# Shaping a minibinder against a DUF3842 domain-containing protein

The target is a DUF3842 domain-containing protein, or possibly one domain of it, and the binder is a helical miniprotein of 82 residues.

Target sequence: MEILVIDGQGGRIGQQLIKAILARYPQVEVTAIGTNSLATSAMLKGGASQGATGENALLVACRRADVILGPLGIVIADALMGEISPAMAVAVGQARARRILIPLNQCDNLVAGVAELPVARLLESAVGELGKLLPPAGGAE

Starting binder sequence: SPENYIKFLEGIELEDENDLIIVESILEEYVEYKYDEEYRERYKKLLKKAKKMLESLDEADDPEDEEAKEEYLKKIEKILNN

Predicted structure:
Amino acid sequence: MEILVIDGQGGRIGQQLIKAILARYPQVEVTAIGTNSLATSAMLKGGASQGATGENALLVACRRADVILGPLGIVIADALMGEISPAMAVAVGQARARRILIPLNQCDNLVAGVAELPVARLLESAVGELGKLLPPAGGAE
Amino acid sequence: SPENYIKFLEGIELEDENDLIIVESILEEYVEYKYDEEYRERYKKLLKKAKKMLESLDEADDPEDEEAKEEYLKKIEKILNN
Repeated sequence: MEILVIDGQGGRIGQQLIKAILARYPQVEVTAIGTNSLATSAMLKGGASQGATGENALLVACRRADVILGPLGIVIADALMGEISPAMAVAVGQARARRILIPLNQCDNLVAGVAELPVARLLESAVGELGKLLPPAGGAE
Repeated sequence: SPENYIKFLEGIELEDENDLIIVESILEEYVEYKYDEEYRERYKKLLKKAKKMLESLDEADDPEDEEAKEEYLKKIEKILNN
């Protein structure tokens, strides 16, 4: 199973996702793609097994991923202060992967029905959704 | 569930400025659960870990991070000194 985390700007959400994923599912490996090198570095520090930076790395990784996690902005052109190009947003949106998106009420994006949750609650929920997609550990339960 | 969420928070290692959003969440949950003896003490333990991390940080490059760090330390000190 190919698990991909994408983030930009400071990489904080991506780093937190990776730390939380690995704390609960230490057996998984996470690939990190940053829109910039600071974001990539933060996600590697969070425990990603490998990482790369930039548009083409994102496009390639999206074609191979089974699950993509990150802030909602990764599917919105010009999001993350312009760090998400239209090509990047299309690649994430058209990937065969299941997408687990953190719905942050930032800039011009409001997500109905999820307002006012603390970020850590959203991270817990995302990790729970990932768990539903993972193969069962140990079999016959 | 409150138990699943506190276990989630207890499982996160607090290391640097990127963890400030987790510290903020712990402070928010303390306000919600400070009248429940078990959860109050567990959140206080998390706040002690957060204090240690915050005290270990150099001055942040981002002014918003530096302001948040100072604010959270003040709130944590007030909670832990009661």

The site is mostly helical. One stretch of the target presents Arg12, Gln15, Gln16, Lys19 and Ala20, another runs from Pro118 to Val127, and Lys45 lies nearby. Every structure and binding outcome here comes from prediction, with nothing measured.

Each round changes the current lead, meaning the best design so far, and only an improvement is carried forward. Replacements always refer to the binder.

## 1. L9Q, E13R and E17D

Binder Leu9, in helix 1, grazes target Ala120. In the following loop, Glu13 makes a backbone hydrogen bond to target Lys19, and Glu17 brushes target Arg12.

Once these replacements are made, the binder is predicted to grip far more loosely than the starting design. No reliable binding pose emerges. Arginine may be repelled by target Lys19, or losing leucine may unsettle the fold, but the effects cannot be separated.

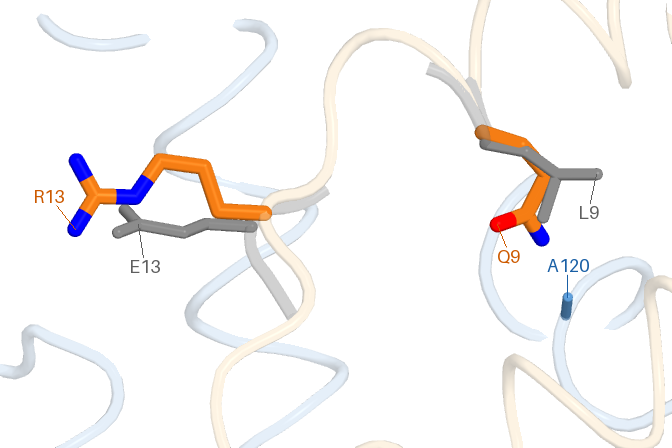
E13R and L9Q near target Ala120, with old side chains in gray, new ones in orange and target residues in blue. Only one of the repeated predictions is pictured each time, with dashes for its possible hydrogen bonds; some don't hold up in repeat predictions, and the text doesn't count them.

## 2. S25F

Binder Ser25, in helix 2, lightly touches target Pro118, Val119 and Ala120.

In silico, S25F should lower affinity sharply. The model finds no convincing complex, probably because a phenyl ring cannot fit where serine approaches the target.

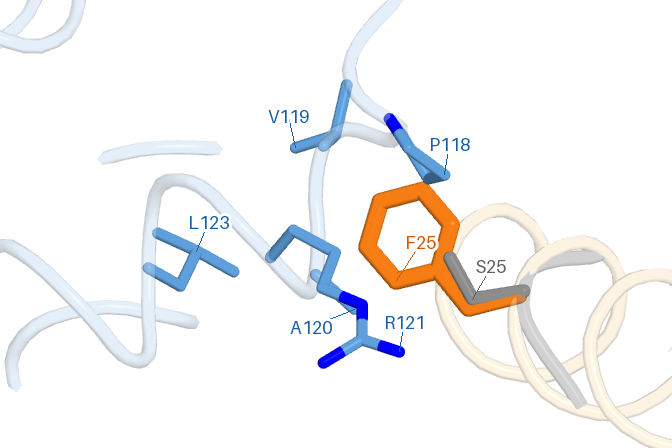
S25F laid onto the earlier design's pose, beside target Pro118, Val119, Ala120, Arg121 and Leu123.

## 3. D65K

Binder Asp65, in helix 4, forms a salt bridge with target Arg12.

The binder with D65K is expected to bind far less avidly than the current lead. Its placement becomes uncertain, plausibly because reversing the charge turns attraction into repulsion.

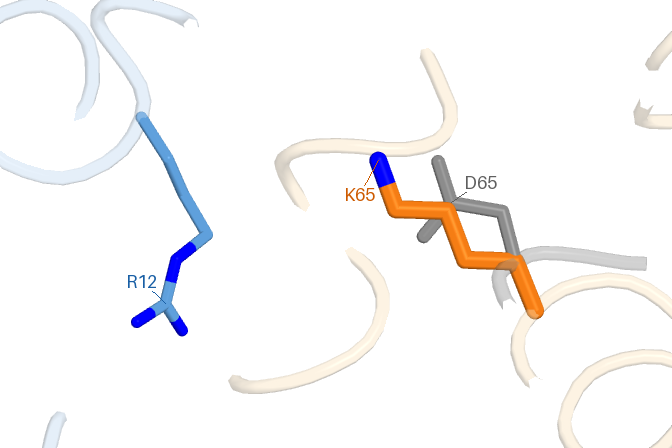
D65K beside target Arg12.

## 4. F8N

Binder Phe8, in helix 1, rests against target Ala20, Leu123 and Glu124.

F8N is expected to weaken the complex greatly, and no dependable pose remains. A small polar amide probably cannot stand in for a hydrophobic ring that spans two target helices.

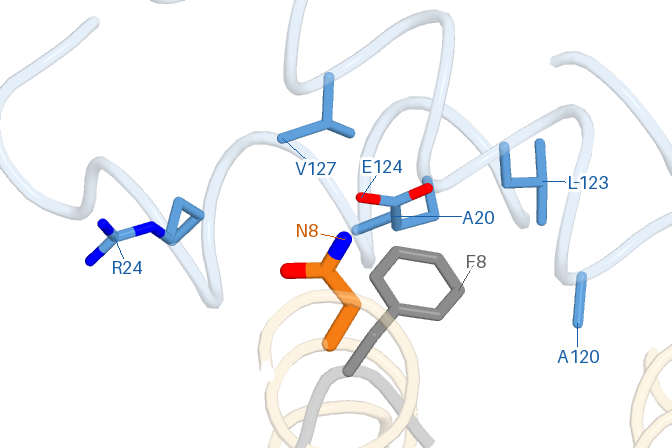
F8N among target Ala20, Leu123, Glu124 and Val127.

## 5. E13P

Binder Glu13 meets target Lys19 through a backbone hydrogen bond.

With E13P, predicted binding improves, and this design becomes the current lead. Pro13 keeps the bond and also lies against target Lys19. Its ring likely offers a nonpolar surface to the lysine's carbon chain while stiffening the loop.

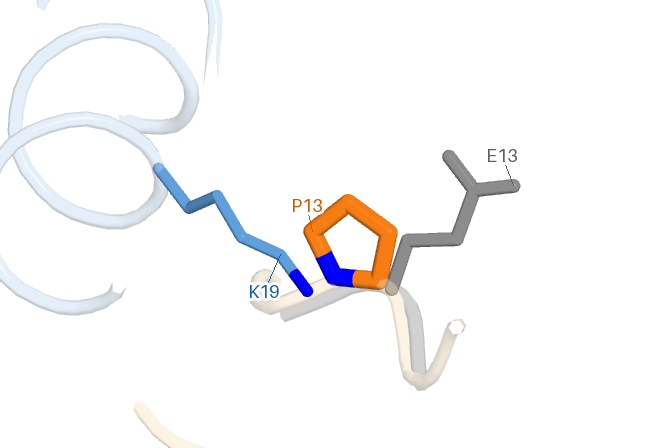
E13P beside target Lys19.

## 6. P13Y

Binder Pro13 now provides both packing and a backbone hydrogen bond at target Lys19.

Once P13Y is made, the modelled grip loosens. Tyrosine retains the bond but loses the packing, suggesting that proline's shape or rigidity matters more than bulk.

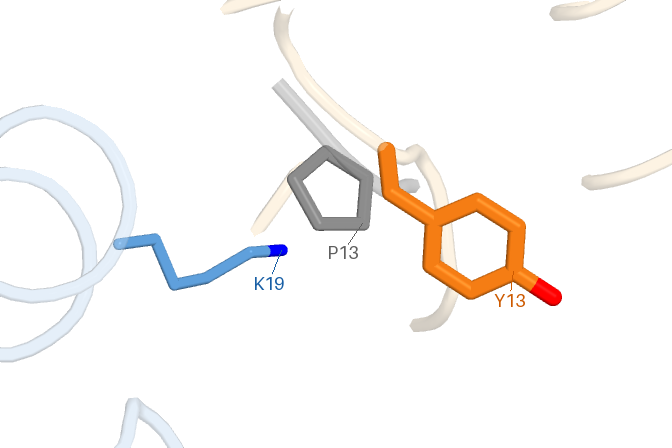
P13Y beside target Lys19.

## 7. P2N, N18D and I21M

Binder Pro2, in helix 1, has no lasting target contact. Loop residue Asn18 hydrogen-bonds to target Arg12, Gln15 and, through a backbone bond, Gln16. Binder Ile21, in helix 2, sits against target Gln16 and Val119.

In silico, these replacements should raise affinity, and all three are carried forward. Asn2 hydrogen-bonds to target Arg121. Asp18 keeps the glutamine contacts and trades target Arg12 for a salt bridge with Lys45. Met21 lies across target Arg12, Ile13 and Gln16. Elsewhere, binder Ser25 gains a hydrogen bond to the backbone of target Ala120, while binder Ile22 loses its packing with target Gln16. Better charge matching and methionine's flexible reach may both help, but neither is isolated.

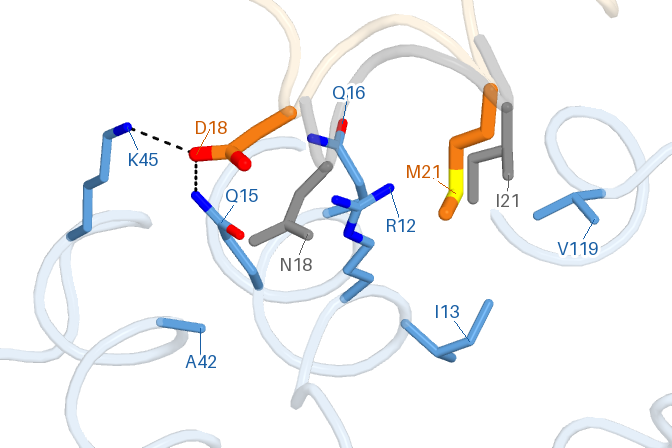
N18D and I21M among target Arg12, Ile13, Gln15, Gln16, Lys45 and Val119.

## 8. E37P

Binder Glu37, in helix 3, makes no persistent target contact.

The binder with E37P is predicted to bind about as avidly as the current lead, so Glu37 stays. Proline also sits off the interface, and its tendency to break helices seems to cost little here.

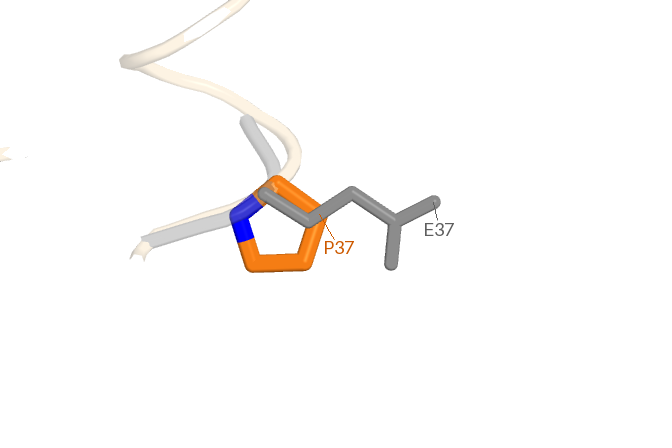
E37P, with no target residue close enough to draw.

## 9. D16H

Binder loop residue Asp16 forms a salt bridge with target Lys45.

D16H is expected to weaken the complex. Histidine only grazes the lysine and, being mostly neutral, probably cannot replace the carboxylate's attraction.

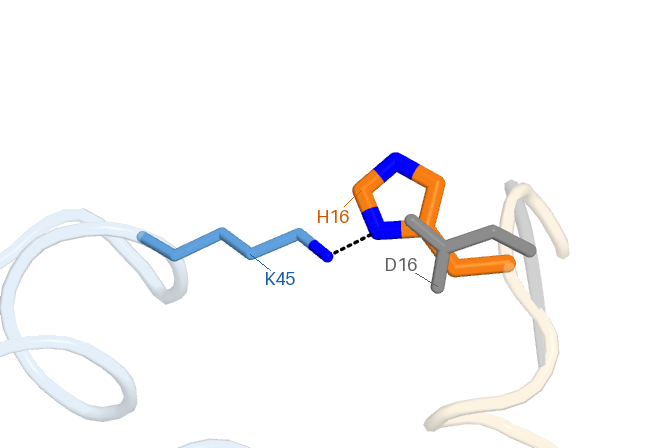
D16H beside target Lys45.

## 10. Y5F

Binder Tyr5, in helix 1, lies against target Ala120, Arg121 and Glu124.

With Y5F, predicted binding holds roughly steady, and the current lead keeps tyrosine. Phenylalanine touches the same residues, which suggests that the ring does the work and the hydroxyl adds little.

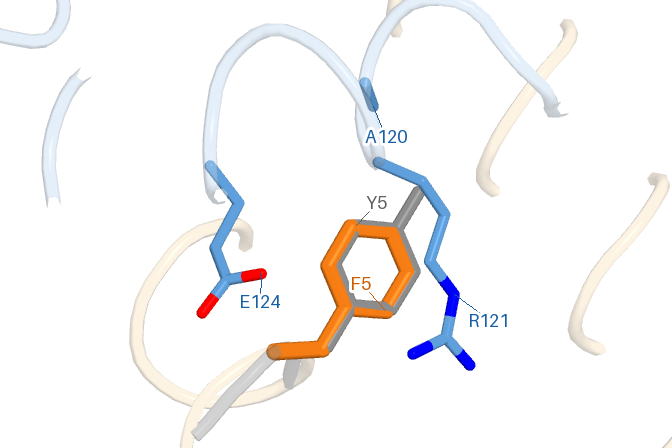
Y5F beside target Ala120, Arg121 and Glu124.

## 11. E28M

Binder Glu28, in helix 2, just reaches target Pro118.

Once E28M is made, the binder is predicted to grip more tightly, and the replacement is kept. Met28 settles against target Pro118, whose nonpolar ring likely suits methionine better than a charged side chain.

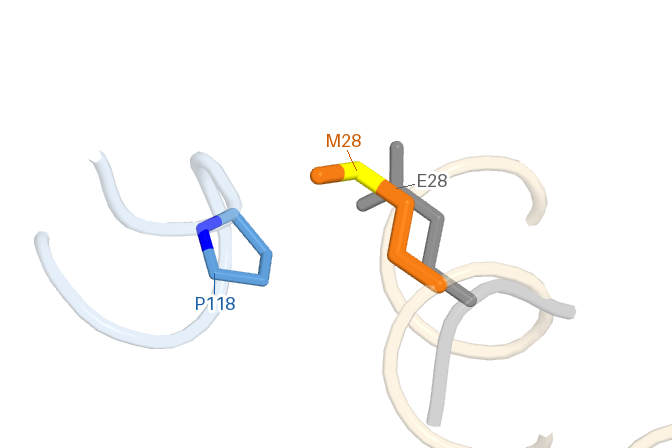
E28M beside target Pro118.

## 12. S1D, Y5F and D18W

Binder Ser1 has no stable target contact, while Tyr5 covers target Ala120, Arg121 and Glu124. Binder Asp18 bonds with target Gln15 and Gln16 and pairs with target Lys45.

In silico, this combination should lower affinity. Asp1 brushes target Arg121, and Phe5 preserves the ring contacts. Trp18 leans on target Arg12, Gln15 and Ala42 and keeps the backbone bond to Gln16, but loses the salt bridge and the Gln15 hydrogen bond. Binder Ile22 regains target Gln16. Since Y5F alone is about neutral, the lost polar contacts are the likeliest cause, though S1D may contribute.

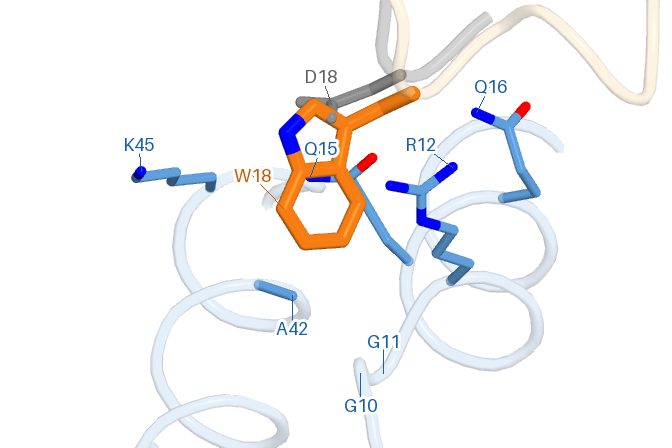
D18W among target Arg12, Gln15, Gln16, Ala42 and Lys45.

## 13. S1G, N4E and I12L

Binder Ser1 is off the interface, Asn4 in helix 1 grazes target Glu124, and loop residue Ile12 skims target Lys19 and Ala20.

The binder with these replacements is expected to bind more avidly, and it becomes the current lead. Leu12 nestles against target Ala20, while Gly1 and Glu4 make no lasting contact. Binder Ile22 regains target Gln16. However, binder Phe8 leaves target Ala120, and target Lys19 loses its backbone bond with binder Pro13 and its salt bridge with binder Glu15. Leucine's different branching may improve the fit enough to offset these losses, although it is not tested alone.

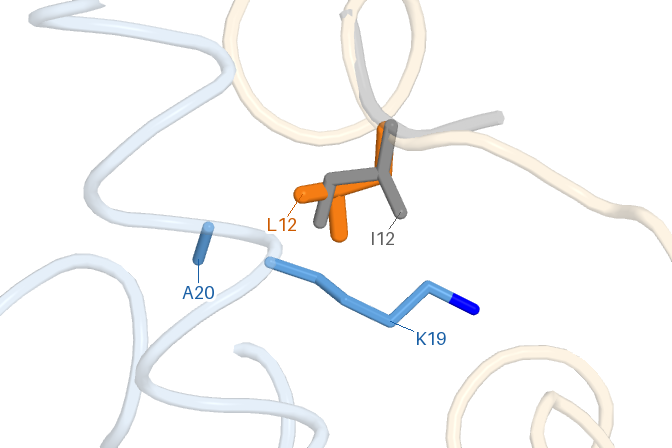
I12L beside target Lys19 and Ala20.

## 14. I22V, E67K and E77K

Binder Ile22, in helix 2, presses on target Gln16. Binder Glu67 and Glu77, in helix 4, have no regular target partner.

These replacements are expected to weaken the complex. The shorter Val22 scarcely reaches target Gln16, and binder Glu29 loses packing with target Arg121. Looser packing, added positive charge against a basic site, or both could be responsible.

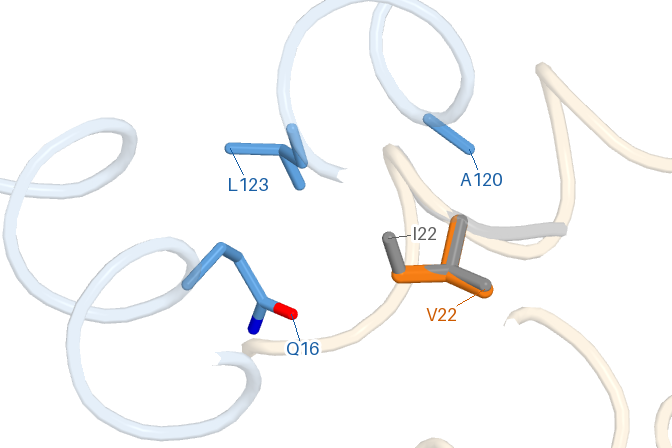
I22V near target Gln16, Ala120 and Leu123.

## 15. F8I, D62Y and D65N

Binder Phe8 contacts target Ala20, Leu123, Glu124 and Val127. Binder Asp62, in a loop, and Asp65 both form salt bridges with target Arg12.

With these replacements, predicted binding deteriorates severely, leaving no trustworthy pose. Removing the ring and both charges echoes rounds 3 and 4, but each replacement's share is unknown.

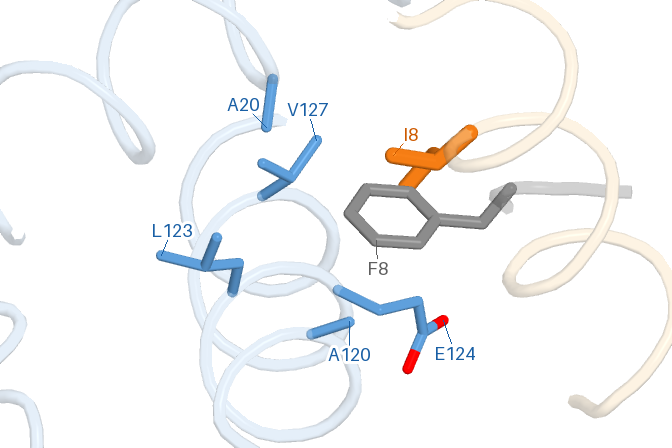
F8I among target Ala20, Leu123, Glu124 and Val127.

## 16. A60L

Binder Ala60 sits in a loop without sustained target contact.

Once A60L is made, the computed grip is looser than the current lead's. Leu60 also stays off the target. Target Lys19 regains its salt bridge with binder Glu15 but loses packing with binder Pro13. No direct contact explains the result.

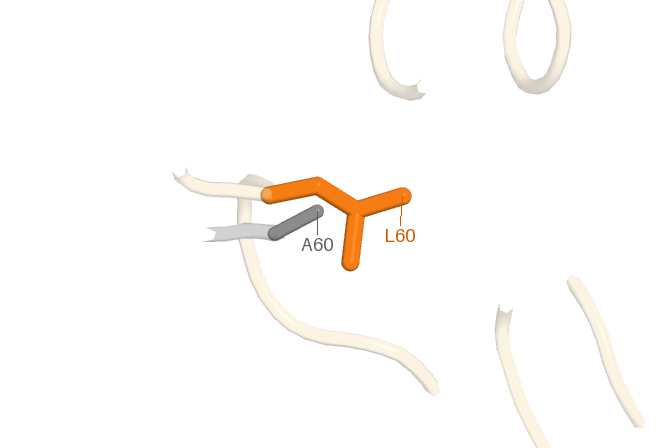
A60L, with no target residue close enough to draw.

## 17. K75R

Binder Lys75, in helix 4, lies away from the interface.

In silico, K75R should lower affinity. Arginine finds no target partner either, and binder Pro13 again loses its packing with target Lys19. The contacts do not show how this conservative change acts.

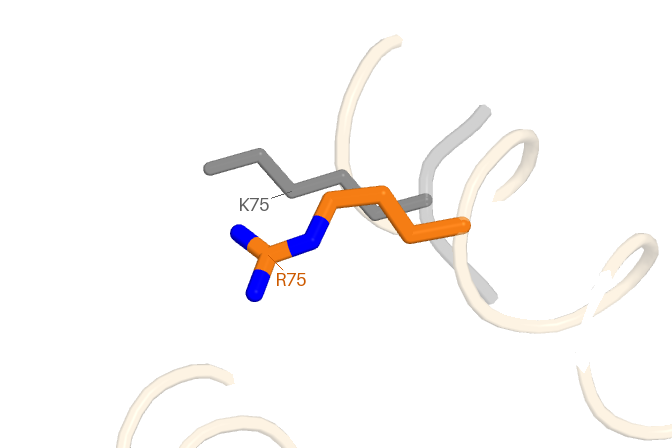
K75R, with no target residue close enough to draw.

## 18. M21I, M28E and Y33E

In binder helix 2, Met21 covers target Arg12, Ile13 and Gln16, Met28 rests on target Pro118, and Tyr33 grazes target Arg121.

The binder with these replacements is predicted to bind less avidly. Ile21 returns to target Gln16 and Val119, Glu28 still lies against target Pro118, and Glu33 has no lasting contact. Target Arg121 loses its hydrogen bond with binder Asn2 and packing with binder Glu29, while target Lys19 trades binder Pro13 for Glu15. The result fits a benefit from the methionines, though Y33E may also matter.

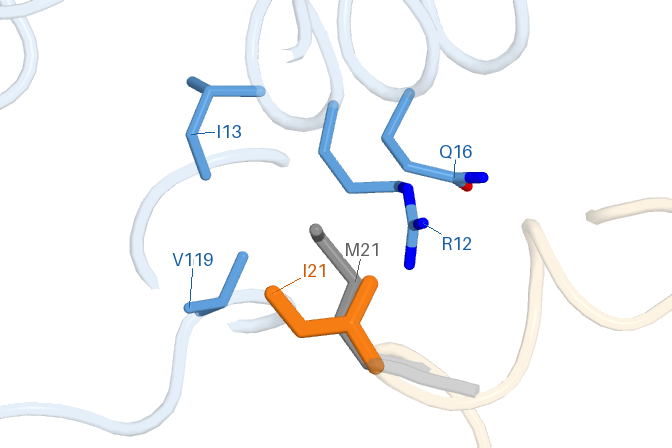
M21I among target Arg12, Ile13, Gln16 and Val119.

## 19. F8V, I22N and M28L

Binder Phe8 spans target Ala20, Leu123, Glu124 and Val127. Binder Ile22 and Met28 meet target Gln16 and Pro118, respectively.

These replacements are expected to weaken the complex greatly, and the binder cannot be placed with confidence. Given round 4, losing the aromatic ring is a likely cause, but the other replacements may add to it.

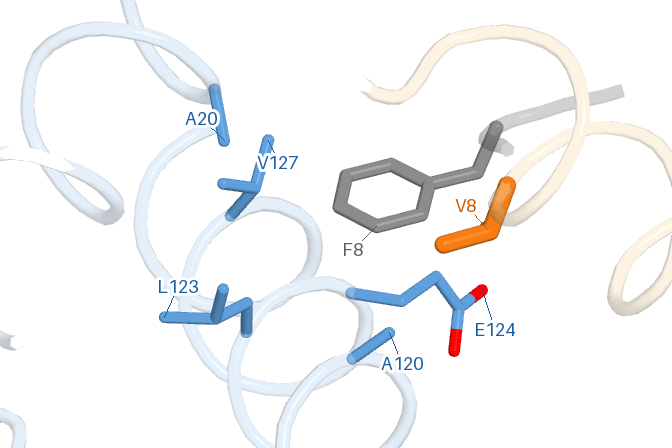
F8V laid onto the earlier design's pose, near target Ala20, Leu123, Glu124 and Val127.

## The final design

The best design comes from round 13 and is predicted to bind far better than the start. It carries S1G, P2N, N4E, I12L, E13P, N18D, I21M and E28M.

Final binder sequence: GNEEYIKFLEGLPLEDEDDLMIVESILMEYVEYKYDEEYRERYKKLLKKAKKMLESLDEADDPEDEEAKEEYLKKIEKILNN

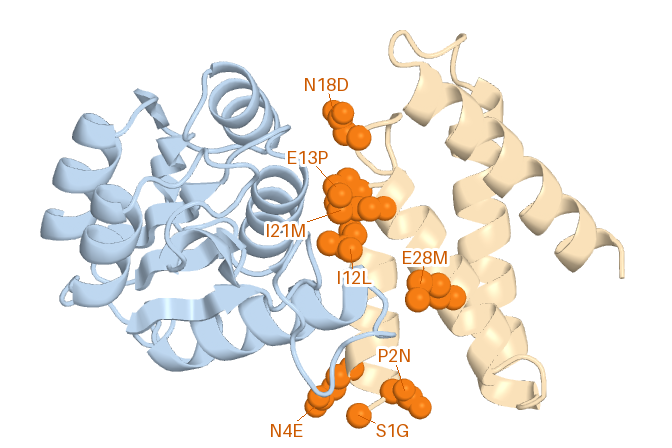
The whole final complex, with the target in pale blue, the binder in pale orange and side chains that differ from the start as orange spheres.

## What this target wants from a binder

The predictions favor acidic side chains facing the target's basic residues: binder Asp62 and Asp65 at target Arg12, binder Asp16 and Asp18 at target Lys45, binder Asp19 at target Lys19, and binder Glu29 at target Arg121. Single replacements support this directly at binder positions 16 and 65.

They also favor well-fitted nonpolar packing. Binder position 8 calls for an aromatic ring across target Ala20 and Leu123, while position 5 accepts tyrosine or phenylalanine. Proline at 13 and methionine at 28 each help on their own. Binder Leu12, Met21 and Ile22 extend the packing, though their support comes from combined replacements.

The predictions argue against bulk at binder position 25, where serine hydrogen-bonds to the backbone of target Val119 and Ala120. They likewise discourage removing the ring at position 8, and neutralizing or reversing the charges that face target Arg12 and Lys45.